Student: What chemical problem does the site on this helix-turn-helix DNA binding domain protein from Caudoviricetes pose?

Tutor: It sets positively charged helix and strand residues beside a loop of acidic, polar and nonpolar ones. A binder has to suit both.

Student: The target is: METTWTDDTPDNSTIGRTPAQIEALIDELKANPGKWAVYSEHVSRGAARQRVHSLKSSPSYADYPLIWRTKRTEPGNVHAPVQVLVCWAAE
The starting antibody Fv, numbered sequentially along each chain, is: VH: QVQLQQPGTDLVKPGASVKLSCKASGYFFTDDDIHWVKQRPGQGLEWIGNIDPAEDVINQNEKFKNKATLTVDKSSSTAYMHLSSLTSEDSAVYYCAILSKGVRYWGQGTTLTVSS VL: DIVMTQSQKFMSTSVGDRVSVTCKASQNVGSYLAWYQQKPGQSPKALIYSASNRASGVPDRFTGSGSGTDFTLTISDVQSEDLTEYFCEQSHSTPFTFGGGTKLEIK

This is the structural model for those sequences.
Amino acid sequence: METTWTDDTPDNSTIGRTPAQIEALIDELKANPGKWAVYSEHVSRGAARQRVHSLKSSPSYADYPLIWRTKRTEPGNVHAPVQVLVCWAAE
Amino acid sequence: QVQLQQPGTDLVKPGASVKLSCKASGYFFTDDDIHWVKQRPGQGLEWIGNIDPAEDVINQNEKFKNKATLTVDKSSSTAYMHLSSLTSEDSAVYYCAILSKGVRYWGQGTTLTVSS
Amino acid sequence: DIVMTQSQKFMSTSVGDRVSVTCKASQNVGSYLAWYQQKPGQSPKALIYSASNRASGVPDRFTGSGSGTDFTLTISDVQSEDLTEYFCEQSHSTPFTFGGGTKLEIK
């Protein structure tokens, strides 16, 4: 599975849930501190917020210095999906 | 229960400004946009604009771009609409609302009277 | 701006009847169409969202239909409390726009 990065920094794709995919995501984030990746996409900000809540407490992610954000895919468009973004904290 | 609380009335003089408030409760404030709507007797409903409180992004009806300014205070879960240079044409009921797919909540409205 | 037209400003009906209120959009709005009820002195109350989905707590006698440009709110078995005003609203594009309203009256 390929990591999608945003450019507020690199290219975007959705990251899957297998242990191998999680390990690959973590390795890529750690190698690119401060860069934001698209983790998932949701129909609403509430759905995205719920996903962030569960991801922050997940044993797969909880011990890494990760920052999670939500962002509407098209600013100002009330119908646009909302992304969950993840970043390895810089410094 | 989602609630949007608005003061019931406000009386102001022509040429003045007013800041109308909309206090939200019963949901995560940054989850949904706040919309503002004007209703004059016999003239129906006019959408003024909306604000995304998570990202502070505003869409505004061109008709109101020099009349209304939309802001939020996330710490108090309150949306505001500032109306300037008031005339009798601004006398109306002003609603705040959540107008999301599957979610439609309206405040009770503020009746604004602009009177000499 | 998308103009929402409710061609009948007044409709006469009787308790127990079936009545249909229509709304036409000047452009395709897909299913981004809501119907509201508004009683004198009250804020709008949502009846239908996404053209055909009943809002929570709305009786089954209210149904919405249509897509694109032509929409209908149907009230079966009209009750005395239904004799009030109805508006459509498009939320496809900003500015959001409303129909001019249709007032249901006792015949």
How do they meet?

Tutor: Every structure and outcome here is computed, not measured. VH D31, D33, D52 and E55 form salt bridges among target R45, R49, K71 and R72, while VL Y32 and S91 meet target H79. Each round is compared with the reference, the best design so far.

Student: Is the effect of VH F28M+D31E on affinity positive, negative or null?

Tutor: Strongly negative, by prediction. In the reference, F28 lies against target R49 and D31 pairs with its charge. The variant has no reliable pose, so perhaps even mild replacements upset that fit.

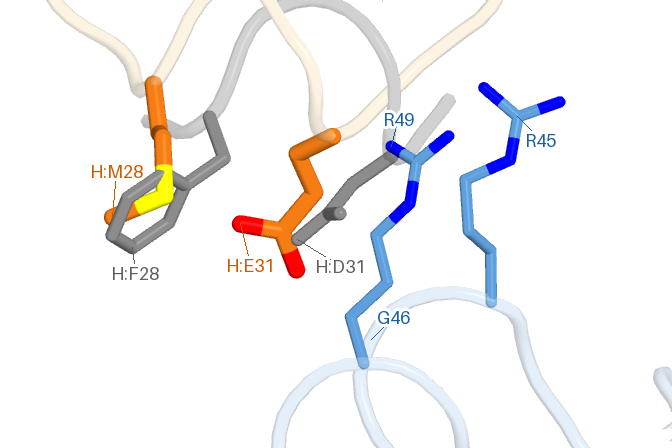
VH F28M+D31E near target R45, G46 and R49, with old side chains gray, new ones orange and target residues blue. Here and below, any dashes link polar atoms that lie close in one sampled model; the text follows the consensus of the predictions, so the two can differ.

Student: Does VH D33F + VL H92Q reduce binding?

Tutor: No, predicted binding increases, making this the reference. F33 trades a salt bridge to target R72 for contact with R72, G76 and V78, whose nonpolar parts may suit a ring. Q92 only grazes target H79, as the histidine does, and VH E55 loses its bridge to target K71.

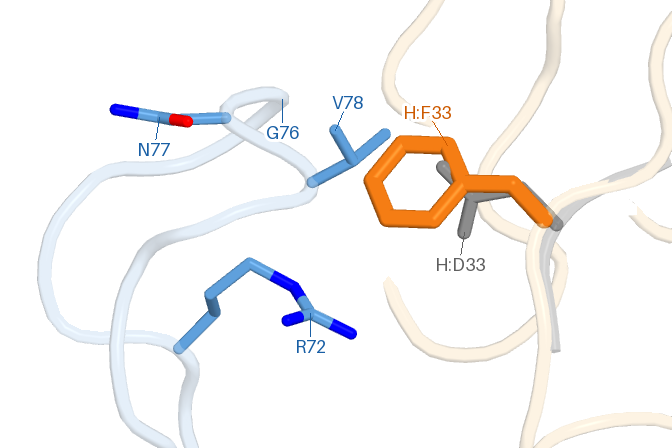
VH D33F with target R72, G76, N77 and V78.

Student: Is binding diminished in the VH F28E+D31T variant?

Tutor: Yes, greatly diminished in the model. Ring contact and salt bridge to target R49 give way to glancing touches, and the pose shifts. Threonine cannot replace aspartate's charge, a plausible cause.

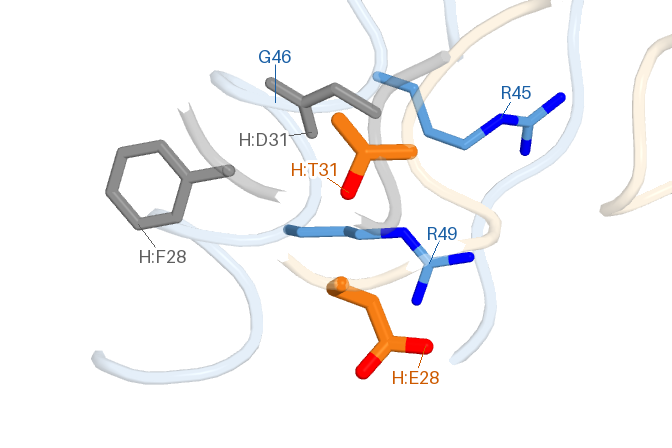
VH F28E+D31T near target R45, G46 and R49.

Student: Does VH D32Y + VL T94K strengthen binding?

Tutor: No, predicted binding gets weaker. Neither position holds steady contact with the target before or after, so the contacts leave this unexplained.

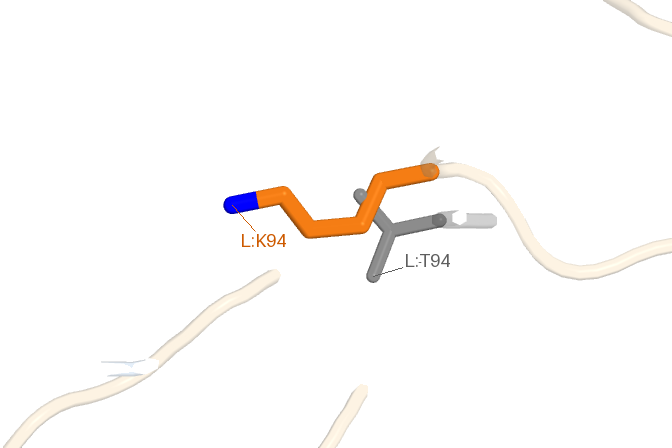
VL T94K, with no target residue close enough to draw.

Student: Is the binder improved by VL T94K+P95I?

Tutor: It appears so in the prediction, and this becomes the reference. K94 now lies along target E74, G76 and N77, forming a salt bridge with E74 and a hydrogen bond to the P75 backbone. VL S91 gains another hydrogen bond to target H79. I95 makes no steady contact, but removing the rigid proline may let the lysine reach.

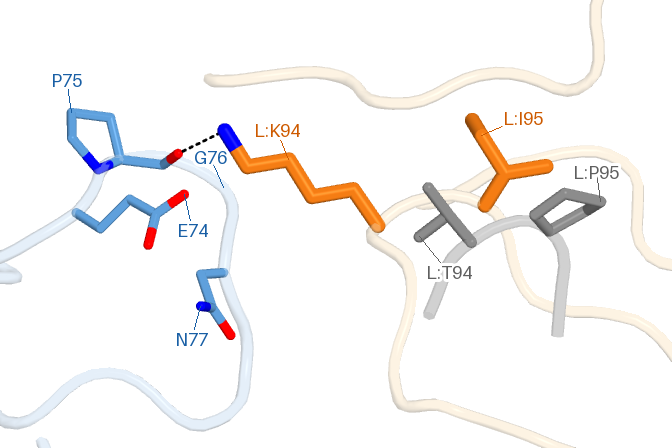
VL T94K+P95I beside target E74, P75, G76 and N77.

Student: Does VH D52R + VL S91F do anything to binding?

Tutor: Yes, it sharply weakens predicted binding, leaving no dependable pose. D52 bridges target R45 and R72, which would probably repel an arginine. Phenylalanine also puts bulk where the small S91 hydrogen-bonds to target H79.

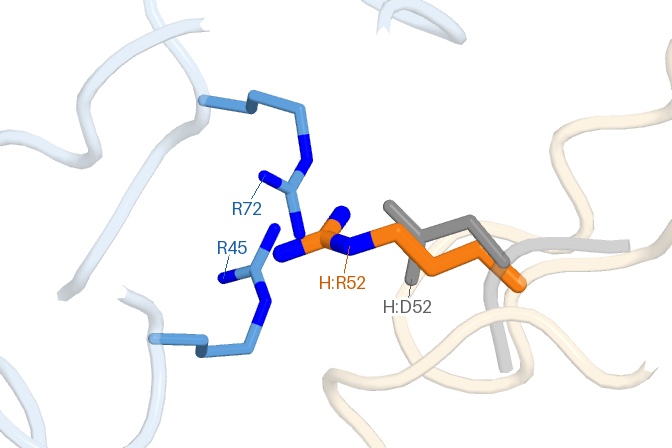
VH D52R overlaid on the reference pose, with target R45 and R72.

Student: What is the effect of VH T30V+D31E on affinity?

Tutor: Negative, as modelled. V30 rests against target R49, whereas threonine only brushes R45. E31 keeps the R49 salt bridge and adds contact with target G46. The contacts don't explain the loss, though the longer acid may fit less well.

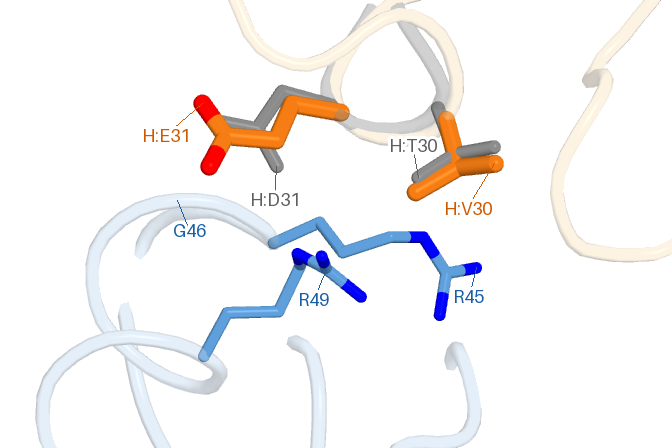
VH T30V+D31E near target R45, G46 and R49.

Student: Does VH D31W + VL K94T reduce binding?

Tutor: Yes, predicted binding falls steeply. W31 covers target G46, R49 and Q50 but has no charge, and VH F28 loses R49. T94 merely skims target G76 and cannot pair with E74. Added bulk seems a poor exchange for two salt bridges.

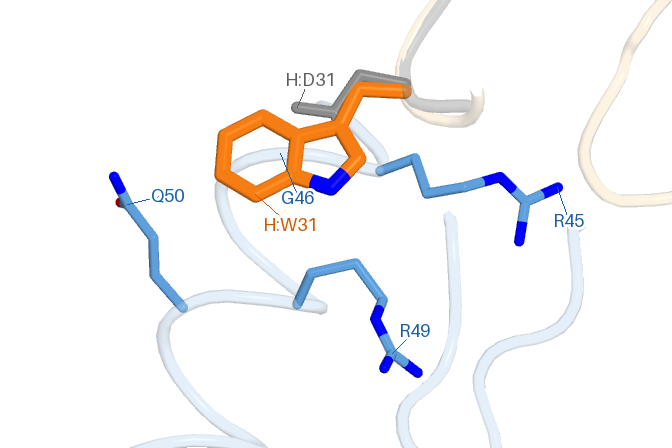
VH D31W with target R45, G46, R49 and Q50.

Student: Is binding diminished with VH D52N + VL S91A?

Tutor: Yes, severely in the prediction, and no pose is trustworthy. Asparagine keeps aspartate's shape without the charge that pairs with target R45 and R72. Alanine removes serine's hydroxyl beside target H79. Either loss could matter.

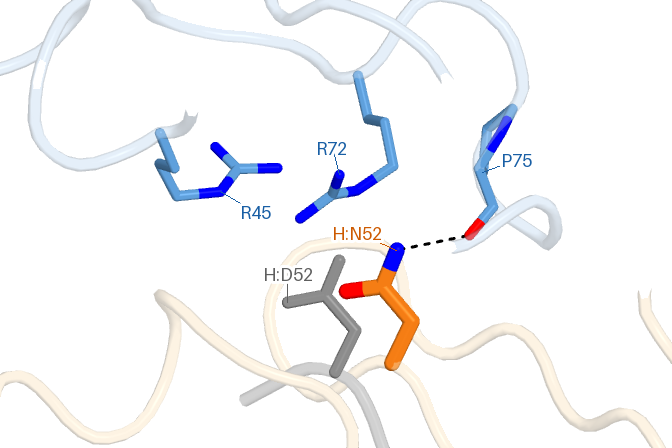
VH D52N with target R45, R72 and P75.

Student: Does VH F33I+A54Y strengthen binding?

Tutor: No, computed binding gets much weaker. I33 keeps target G76 and V78 but loses R72. Y54 still meets target R45 and adds hydrogen bonds to T70, yet VL K94 loses target G76 and its E74 bridge. The reshaped contact may disturb the fit along the loop.

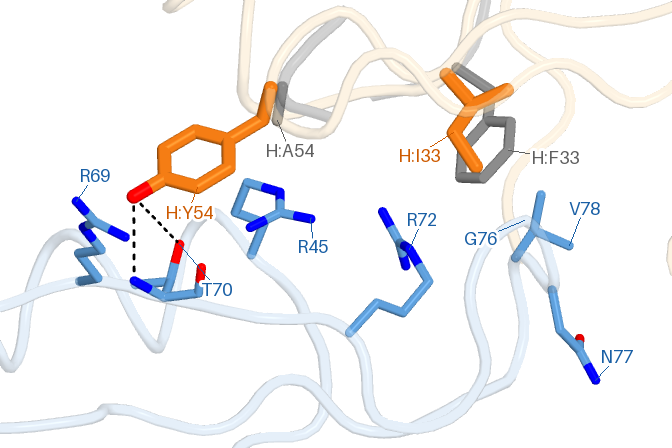
VH F33I+A54Y with target R45, T70, R72, G76 and V78.

Student: Is the binder improved by VL Y32L+K94G?

Tutor: It appears not; predicted binding worsens. L32 still meets target H79, and VL S91 sits closer against it. G94 offers only a backbone hydrogen bond to target N77, so losing lysine's charge and reach is the likelier cost.

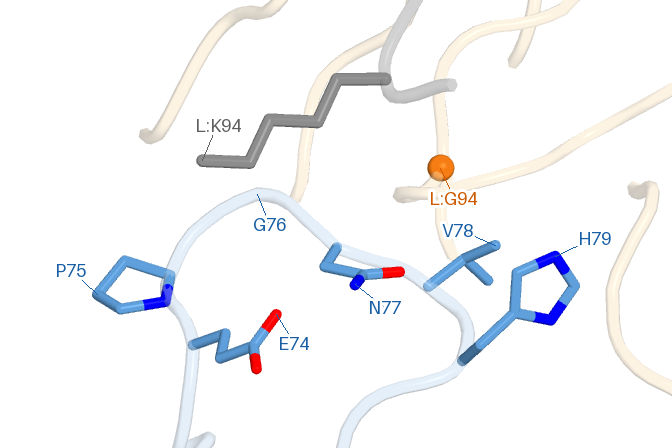
VL K94G beside the target loop from E74 to H79.

Student: Does VH D31S+F33Y do anything to binding?

Tutor: Yes, it weakens it greatly in the model, with no credible pose. Serine cannot form the salt bridge to target R49, and tyrosine adds a hydroxyl to the ring that meets target R72, G76 and V78. Their effects can't be separated.

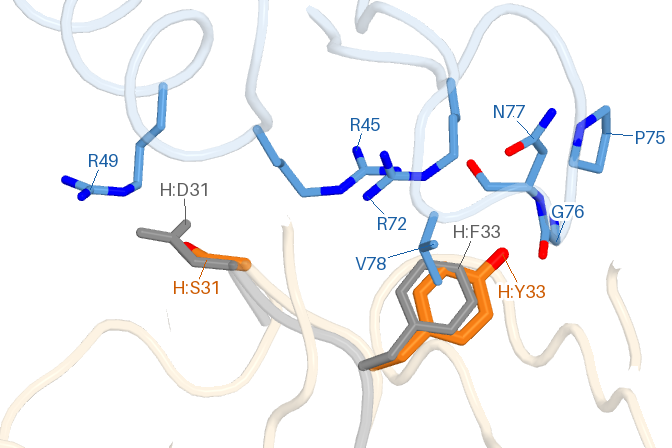
VH D31S+F33Y overlaid on the reference pose, with target R49, R72, G76 and V78.

Student: Is the effect of VH D32Y+L99D positive, negative or null?

Tutor: Positive, by prediction, so this is now the reference. Neither position steadily touches the target, before or after, and VL S91 loses its extra hydrogen bond to target H79, so contacts don't explain it. D32Y also appears in an earlier losing pair, so any benefit may depend on its surroundings.

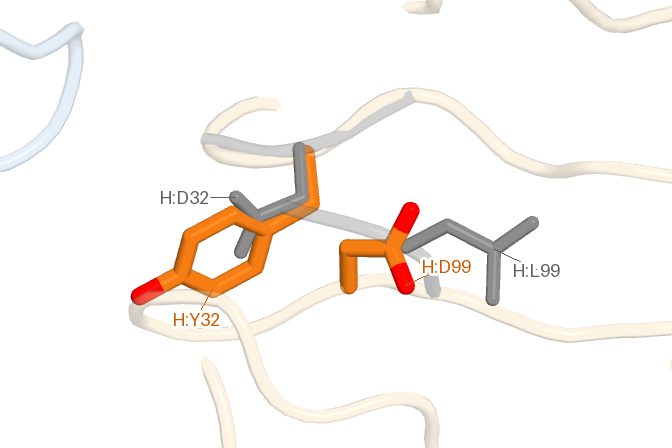
VH D32Y+L99D, with no target residue close enough to draw.

Student: Does VH F28R+E55Q reduce binding?

Tutor: Yes, predicted binding drops heavily, and the pose becomes uncertain. R28 would bring positive charge to where the ring meets target R49. E55 bridges target R45 and hydrogen-bonds to the R72 backbone, and glutamine lacks its charge. Both replacements probably suit this basic surface poorly.

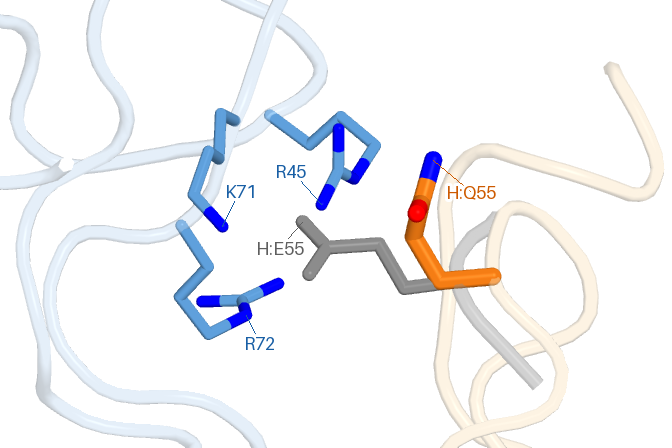
VH E55Q overlaid on the reference pose, with target R45, K71 and R72.

Student: Is binding diminished with VH F33D + VL K94V?

Tutor: Yes, the model has it diminished. D33 regains the salt bridge to target R72 and touches V78, but loses G76. V94 meets only target N77, giving up the bonds to E74 and P75. The restored bridge apparently cannot cover those losses.

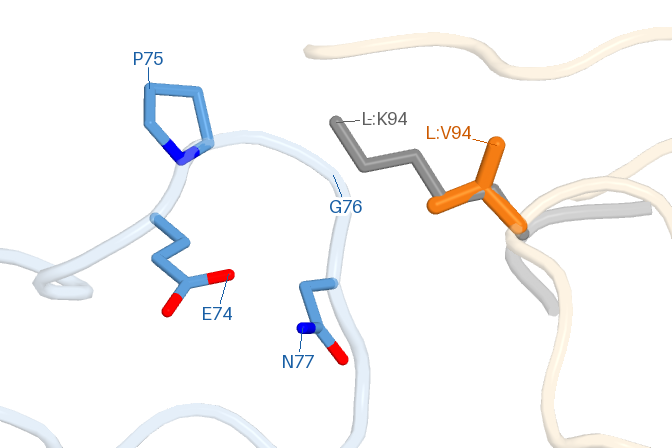
VL K94V beside target E74, P75, G76 and N77.

Student: Does VH F28E + VL Y32H strengthen binding?

Tutor: No, predicted binding stays about the same, and the reference stands. E28 still lies against target R49, and H32 against target H79. This tolerance suggests that D31T is the costlier partner in the earlier F28E pair, though the backgrounds differ.

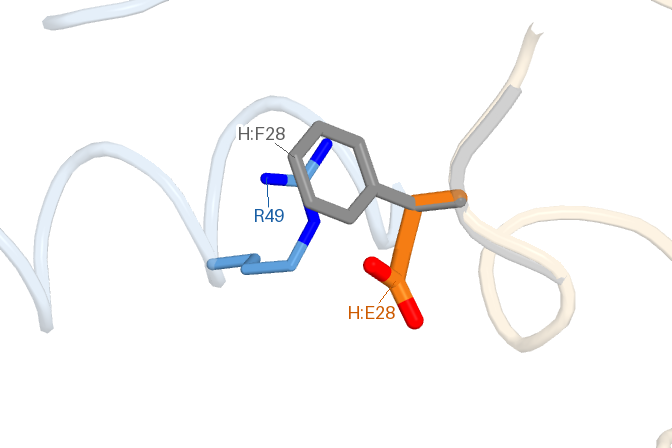
VH F28E with target R49.

Student: Is the binder improved by VH F33E + VL I95P?

Tutor: It appears not; predicted binding worsens greatly, with no convincing pose. Glutamate replaces the ring against target R72, G76 and V78. Position 95 has no steady contact, but restoring proline might draw VL K94 away from target E74.

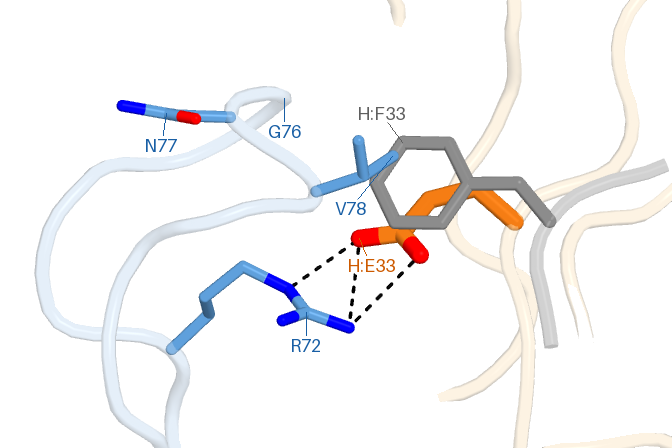
VH F33E with target R72, G76, N77 and V78.

Student: Which design comes out best overall?

Tutor: The one carrying VH D32Y+D33F+L99D and VL H92Q+T94K+P95I. It has a confidently modelled interface and is predicted to bind far better than the start.
Its sequence is: VH: QVQLQQPGTDLVKPGASVKLSCKASGYFFTDYFIHWVKQRPGQGLEWIGNIDPAEDVINQNEKFKNKATLTVDKSSSTAYMHLSSLTSEDSAVYYCAIDSKGVRYWGQGTTLTVSS VL: DIVMTQSQKFMSTSVGDRVSVTCKASQNVGSYLAWYQQKPGQSPKALIYSASNRASGVPDRFTGSGSGTDFTLTISDVQSEDLTEYFCEQSQSKIFTFGGGTKLEIK

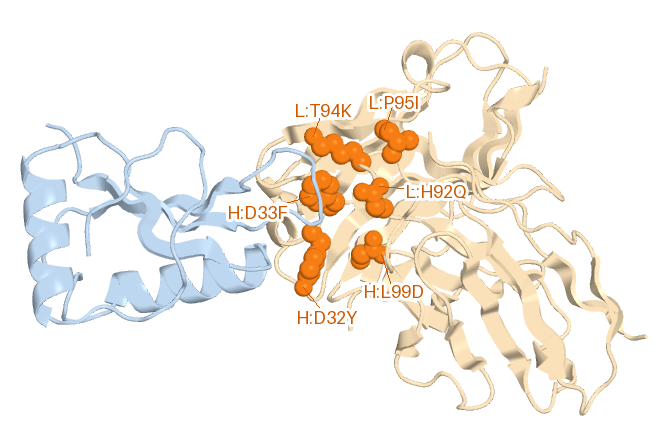
The whole final complex, target pale blue and binder pale orange, with side chains that differ from the start as orange spheres.

Student: So what does this target want from a binder?

Tutor: The predictions favor acids facing its arginines: VH D31 at R49, D52 between R45 and R72, and E55 at R45. Toward the loop, they favor phenylalanine at VH 33 against target R72, G76 and V78, and lysine at VL 94 reaching target E74, with isoleucine following it. They also favor keeping the small VL S91 at target H79, and VH Y32 with D99, whose role is unexplained. VH 28 and VL 32 seem to allow some variation.

Replacements come in pairs, so individual credit remains an inference. Still, the predictions argue against neutralizing or reversing those acids, lengthening VH D31, replacing VH F33 or VL K94, restoring proline at VL 95, and adding bulk merely to gain contacts.